The surface this nanobody covers is made of helices and neighbouring strands, and mixes hydrophobic side chains with polar and acidic ones. It belongs to a phage ABA sandwich domain-containing protein from Desulfovibrionaceae.

Target sequence: MPDAKIEKVEKQLQQVFGDEMPANPTKDISAALQLAECLEAKGFSFAMKDCCPKSLDDSLWRAVFSKDETKFMAEDAQSAVAICVAAVDALSSE

Starting nanobody: DVQLVESGGGLVQPGGSLRLSCAASESISSSRFMAWYRQGPGEQRELVAVIYSNGFAYYADSVKGRFTISRDNAKNMVYLLMSNLRPEDTAVYYCNRLGRGPWGQGTQVTVSS

Predicted structure:
Amino acid sequence: MPDAKIEKVEKQLQQVFGDEMPANPTKDISAALQLAECLEAKGFSFAMKDCCPKSLDDSLWRAVFSKDETKFMAEDAQSAVAICVAAVDALSSE
Amino acid sequence: DVQLVESGGGLVQPGGSLRLSCAASESISSSRFMAWYRQGPGEQRELVAVIYSNGFAYYADSVKGRFTISRDNAKNMVYLLMSNLRPEDTAVYYCNRLGRGPWGQGTQVTVSS
């Protein structure tokens, strides 16, 4: 994922969560999952899938937030990034 | 906050196996994520594995294929089955809700010949 897109996602997450934002959510899977818990508290459902579970060379993760029959999906080689992009999309729709 | 008590650590030879247990003081059925972390000597605590309420599991690359995380909501237990252990797995292991709430004392795993 390009650095400019990561910076935009982090800026958008910071704008929503402020001081409550976990540190480095695009780089730390634990922090990204904490964001997923925050969205669940806001009424979203969260799901995640390893799209390349048998490959050692390729990595693709899909993260999905759902609310009121609407789905917000993102895919990325890094699981934390997939979660953060999907989260920003979900939060921006409200 | 939920109290979490780790057990099952010990001294084991390289290539050995251990099963760690985490007992919760309250129901964990509403906790979406339960996790194992570890902290080696002089190192920061690092994520080892996560188990989601639907059974999906995430593993750090360093343990993938060797460790298995599981949960038993009826017993309020989280487990970490560790196989093919190596000296670099030596650490204090902690169970937690993704770094939220208080940390337990942990359980020491030492892998040495």

All structures and effects on binding here are computer predictions, not measurements. Residues are numbered sequentially along each chain, without an antibody numbering scheme. Each trial edits the current lead, initially the starting nanobody, and is compared with it.

What is V50W + R100Q likely to do to binding? The binder's Val50, in CDR2, rests on target Leu33, while Arg100, in CDR3, lies against target Gln34 and forms a salt bridge with Glu37. It is likely to diminish it greatly, and no reliable complex emerges. Tryptophan may crowd Leu33 and glutamine gives up the charge pairing, but their effects cannot be separated.

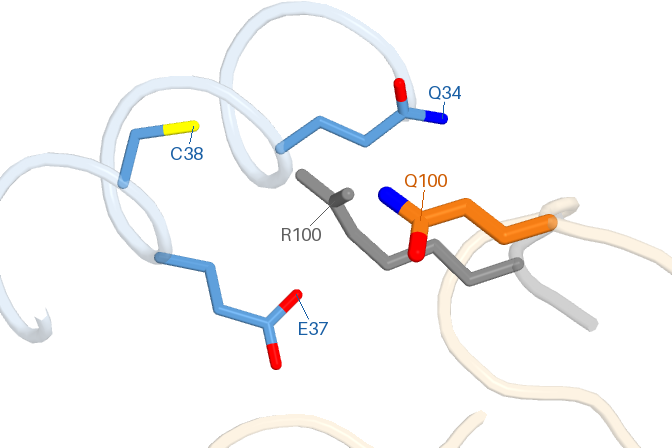
R100Q near target Gln34, Glu37 and Cys38, with the old side chain gray, the new one orange and target residues blue. Only one of the repeated predictions is pictured each time, with dashes for its possible hydrogen bonds; the discussion ignores those that don't recur across predictions.

Is V50F + Y58Q likely to hurt the interaction? Val50 touches target Leu33, and Tyr58, also in CDR2, lies against target Ile29 and Trp61. Yes, it likely hurts badly, leaving the binder's placement uncertain. Extra bulk at 50, the loss of a ring at 58, or both could be responsible.

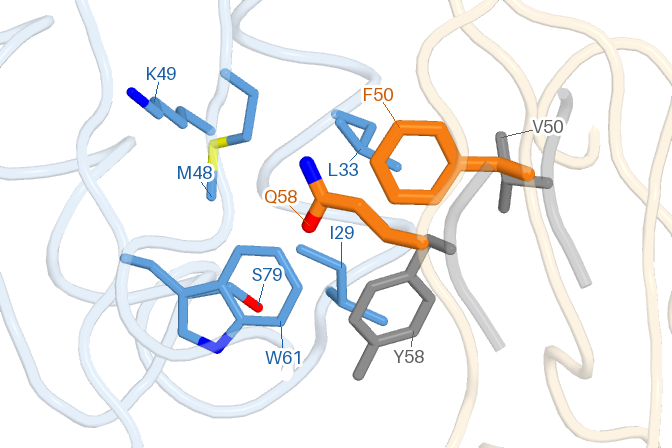
V50F + Y58Q near target Ile29, Leu33, Met48 and Trp61.

Is Y52L + N54D neutral for binding? In CDR2, Tyr52 hydrogen-bonds to target Glu40 and leans on Phe46, while Asn54 has no lasting contact. No, it is predicted to be beneficial, and this becomes the current lead. Leu52 only grazes Phe46, and Asp54 stays free. Elsewhere, binder Arg32 gains a hydrogen bond to the Phe46 backbone, binder Leu47 and Phe56 reach target Ile29 and Lys49 respectively, and binder Phe33 leaves Phe46. The interface may simply settle better, though neither edit can be credited alone.

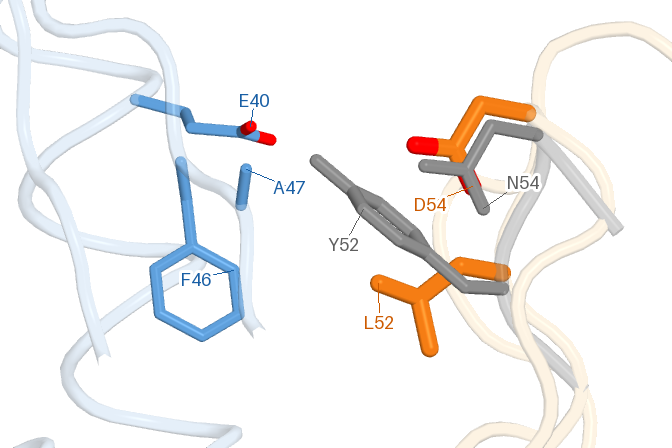
Y52L + N54D near target Glu40, Phe46 and Ala47.

How is R32K + F33N likely to affect binding? In CDR1, Arg32 pairs with target Glu40 and bonds to the Phe46 backbone, while Phe33 covers target Leu33 and Glu37. It is likely to weaken it. Lys32 holds no stable contact, and Asn33 hydrogen-bonds to Glu37, which seems too little to replace what both residues give up.

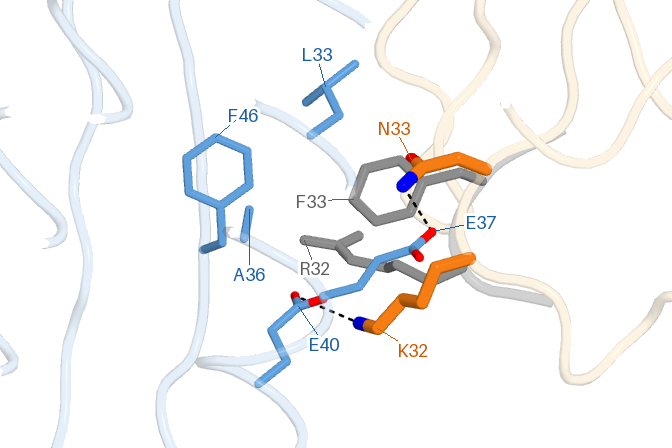
R32K + F33N near target Leu33, Glu37, Glu40 and Phe46.

Would F33E harm the interaction, replacing the ring that sits on target Leu33 and Glu37? Yes, severe harm is predicted, with no dependable binding arrangement. Glutamate probably both removes hydrophobic cover and puts a negative charge beside the target's acidic helix.

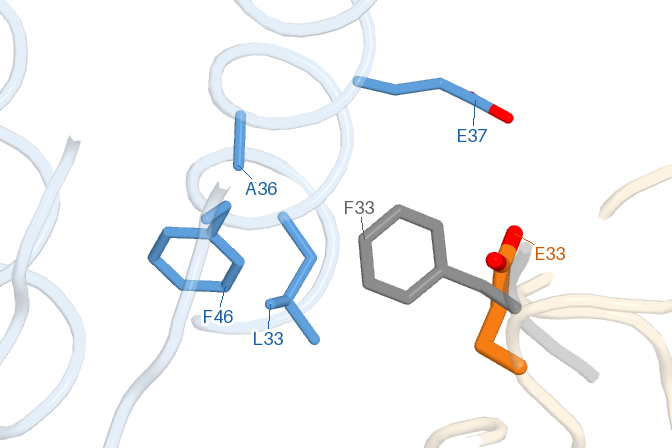
F33E near target Leu33, Ala36, Glu37 and Phe46.

Does L52K + Y58K leave binding unchanged? Leu52 brushes target Phe46, while Tyr58 lies on target Ile29 and Trp61 and now hydrogen-bonds to Ser79. No, it is predicted to be very detrimental, and the complex cannot be placed with confidence. Both lysines bring charge toward hydrophobic surface, so either could be at fault.

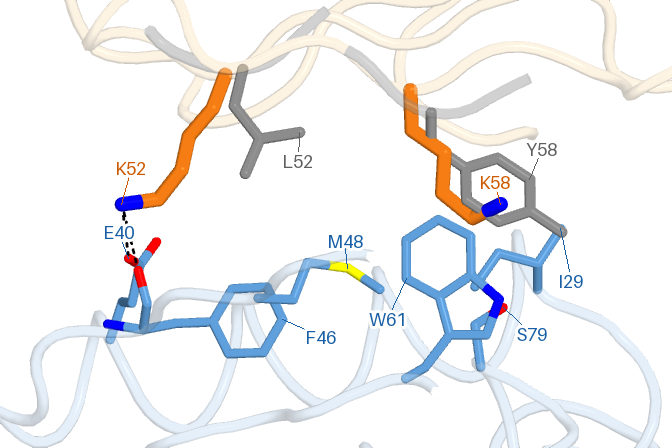
L52K + Y58K near target Ile29, Phe46, Trp61 and Ser79.

What is Y58K alone likely to do, given Tyr58's contacts with target Ile29, Trp61 and Ser79? It is likely to reduce binding sharply, again without a reliable complex. This edit is thus damaging enough by itself, presumably because a flexible, charged chain cannot stand in for tyrosine on this patch.

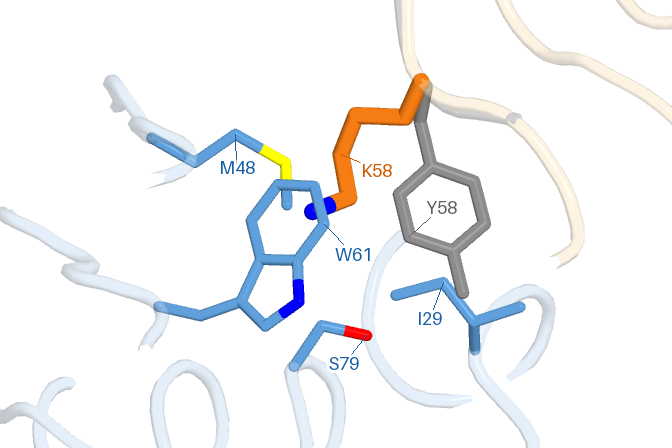
Y58K, laid onto the earlier design's pose, near target Ile29, Met48, Trp61 and Ser79.

Is Y58F likely to hurt? It keeps the ring that meets target Ile29 and Trp61 and removes the hydroxyl that bonds to Ser79. Yes, it likely hurts a great deal. Phe58 touches target Ile29, Leu33, Met48 and Trp61, so packing alone appears insufficient. The hydroxyl may help position the ring in this design.

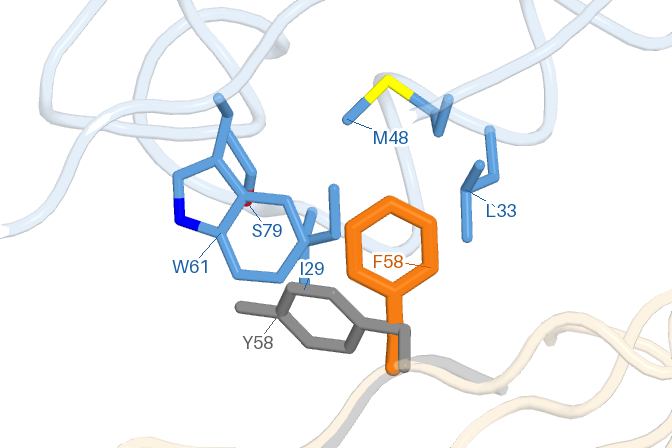
Y58F near target Ile29, Leu33, Met48, Trp61 and Ser79.

Is F33R a neutral replacement for the ring on target Leu33 and Glu37? No, a large loss of binding is predicted. Arg33 forms a salt bridge with target Glu40, but the ring's contacts vanish, as do the links from binder Arg32 to target Phe46 and binder Leu47 to target Ile29. A complementary charge apparently cannot replace the packing.

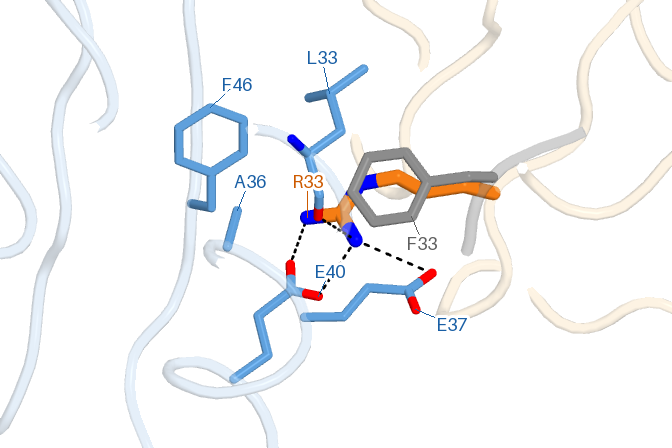
F33R near target Leu33, Glu37 and Glu40.

What should we expect when F33S puts a small polar residue in place of that same ring on target Leu33 and Glu37? Binding is likely to fall steeply. Ser33 hydrogen-bonds to target Glu40 through side chain and backbone, while binder Arg32, Leu47 and Leu98 each lose a contact. Like the other replacements, this suggests that the ring supports the wider interface.

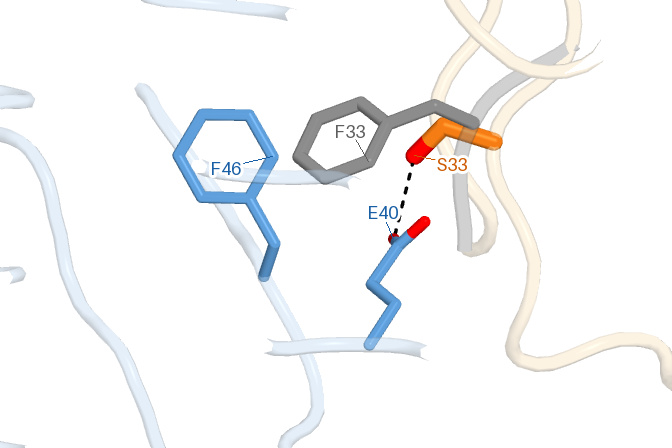
F33S, with the old binder laid onto the new pose, near target Glu40 and Phe46.

Is L98V likely to weaken the interaction? In CDR3, Leu98 rests on target Leu33 and Gln34 and makes a backbone hydrogen bond to Gln34. No, it should actually help, and it is carried into the current lead. Val98 keeps those contacts, and binder Phe33 gains packing on target Ala36 and Glu40 and a backbone hydrogen bond to Glu37, although Arg32 loses its bond to target Phe46. The shorter side chain may let the helix sit closer.

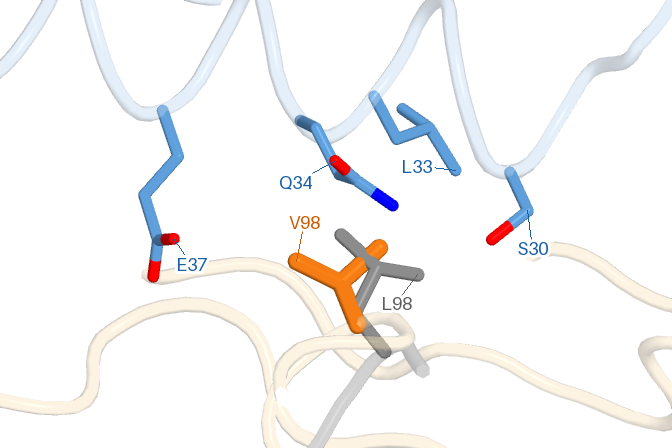
L98V near target Ser30, Leu33, Gln34 and Glu37.

Is F56Y + V98Y neutral? Phe56, in CDR2, touches target Met48, Lys49 and Trp61, while Val98 sits against target Leu33 and Gln34. No, it is predicted to be highly detrimental, with no convincing placement of the binder. Tyrosine may be too large for position 98, though the added hydroxyl at 56 could also contribute.

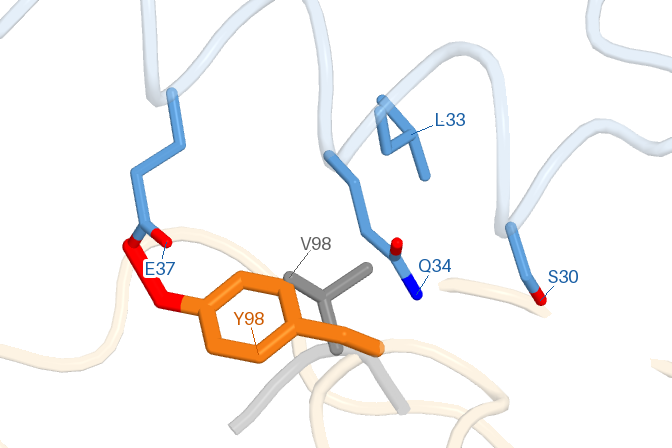
V98Y near target Ser30, Leu33, Gln34 and Glu37.

What is R100Y likely to do? Arg100 lies along target Gln34, bonds to its backbone and pairs with Glu37. It is likely to diminish binding. Tyr100 finds no lasting partner, binder Tyr37 stops packing on target Ser30, and Val98 loses its bond to Gln34. Arginine's reach and charge seem to suit this acidic spot better.

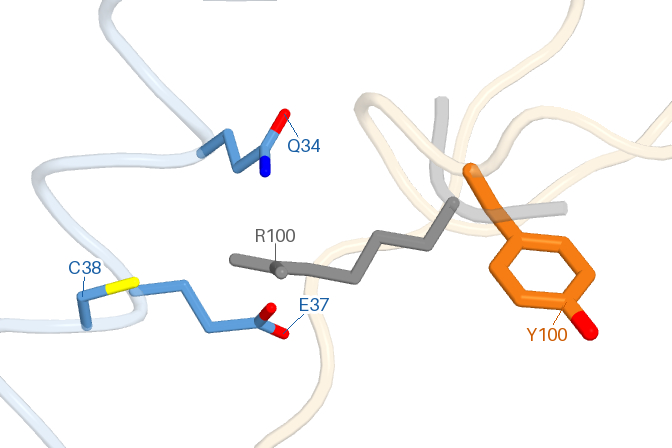
R100Y near target Gln34, Glu37 and Cys38.

Would V98T hurt, swapping a methyl for a hydroxyl where Val98 meets target Leu33 and Gln34? Yes, the predicted damage is large. Thr98 keeps the backbone bond to Gln34, but its packing moves to Glu37. Binder Arg32 and Leu52 gain contacts, while binder Phe33, Ser53 and Tyr58 lose some. Since threonine and valine are similar in shape, hydrophobic character probably matters here.

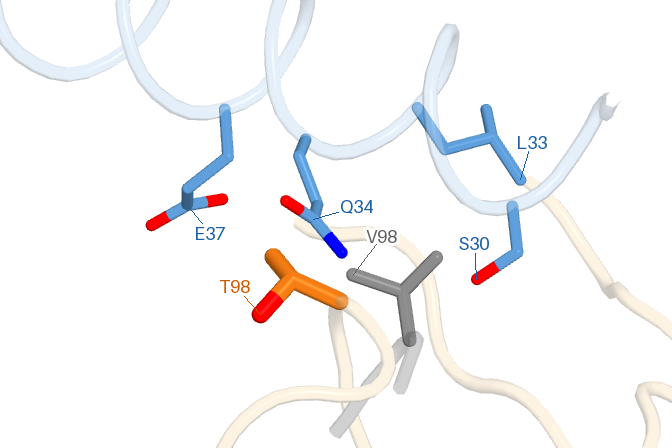
V98T near target Ser30, Leu33, Gln34 and Glu37.

Is R32Y neutral, now that Arg32 only grazes target Glu37? No, it is predicted to improve binding, and it joins the current lead. Tyr32 touches Glu37 just as lightly. Binder Leu47 gains target Ser30, while binder Phe56 leaves Lys49 and both Val98 and Arg100 lose hydrogen bonds to target Gln34. These contacts do not explain the gain.

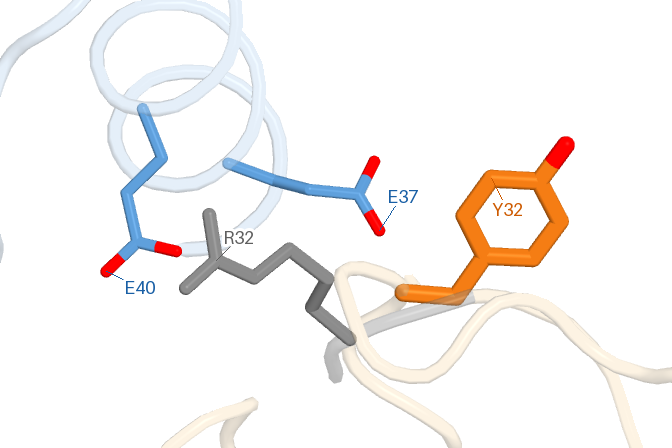
R32Y near target Glu37 and Glu40.

What is the likely effect of F33Y + F56N? Phe33 now spans target Leu33, Ala36, Glu37, Glu40 and Phe46, and Phe56 rests on target Met48. Binding is likely to decline. Tyr33 keeps the ring's contacts and adds a hydrogen bond to Glu40, whereas Asn56 disengages and binder Leu52 also loses Met48. Uncovering Met48 is a plausible cause, though neither edit is tested alone.

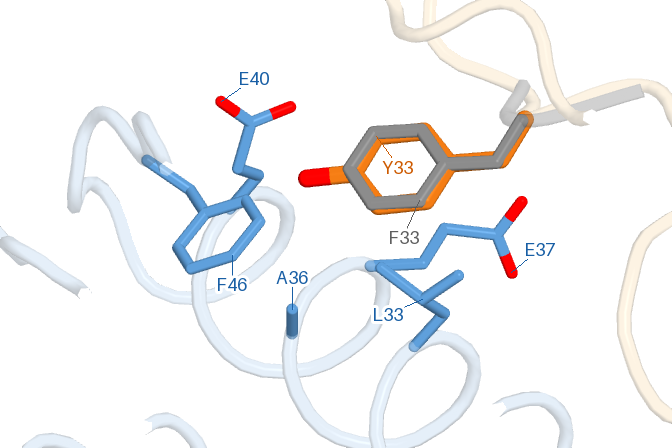
F33Y near target Leu33, Ala36, Glu37, Glu40 and Phe46.

Is Y58K likely to hurt in the current lead, where Tyr58 lies on target Ile29, Met48 and Trp61? Yes, it likely hurts severely, and no trustworthy complex forms. Tyr58 has no Ser79 bond to lose here, which suggests that covering the hydrophobic patch matters in its own right.

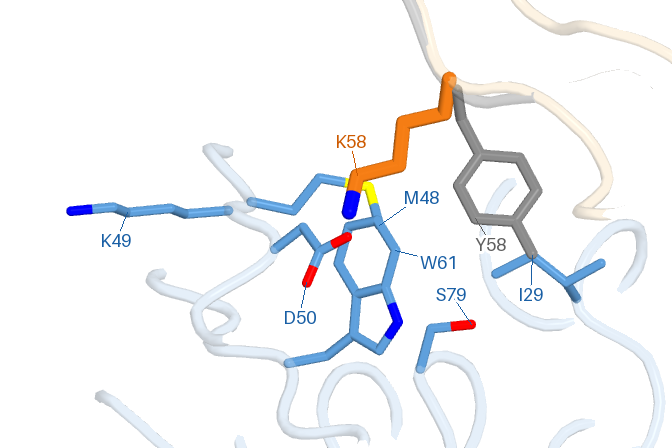
Y58K, laid onto the earlier design's pose, near target Ile29, Met48, Asp50 and Trp61.

The best design overall carries R32Y + Y52L + N54D + L98V. It is predicted to bind far better than the starting nanobody, with a confidently modelled interface.

Final nanobody: DVQLVESGGGLVQPGGSLRLSCAASESISSSYFMAWYRQGPGEQRELVAVILSDGFAYYADSVKGRFTISRDNAKNMVYLLMSNLRPEDTAVYYCNRVGRGPWGQGTQVTVSS

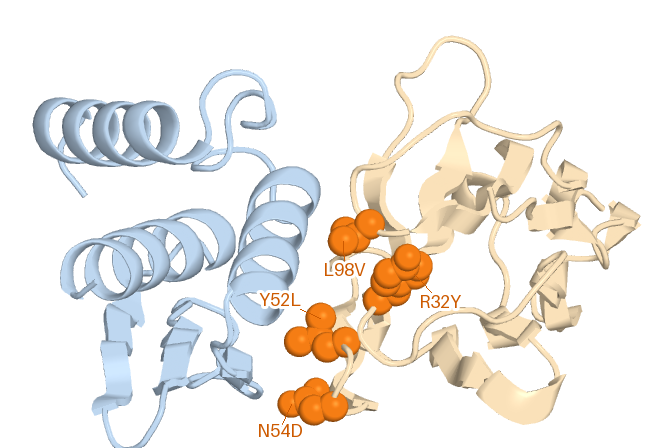
The final complex, with the target pale blue, the binder pale orange and side chains that differ from the start as orange spheres.

For this target, the predictions favor hydrophobic cover with polar contacts around it. Binder position 33 wants an aromatic ring across target Leu33, Ala36, Glu37, Glu40 and Phe46. Position 58 wants tyrosine on target Ile29, Met48 and Trp61, and even phenylalanine falls short. Position 98 does best with a small hydrophobic valine against target Ser30, Leu33 and Gln34, and position 100 with arginine paired to Glu37. Tyrosine is preferred to arginine at 32, for unclear reasons.

Binder Val50 on target Leu33, and binder Leu52 and Phe56 on target Met48, look worth keeping, though they were only changed in paired edits. Framework residues Tyr37 and Leu47 meet target Ser30, and binder Ser53, Lys64 and Arg97 engage target Glu40, Asp50 and Glu37 respectively. The predictions argue against charged or small polar residues at 33, lysine at 58, threonine at 98 and, less certainly, large rings at 50 or 98. A new hydrogen bond or salt bridge is not expected to repay the loss of central hydrophobic packing.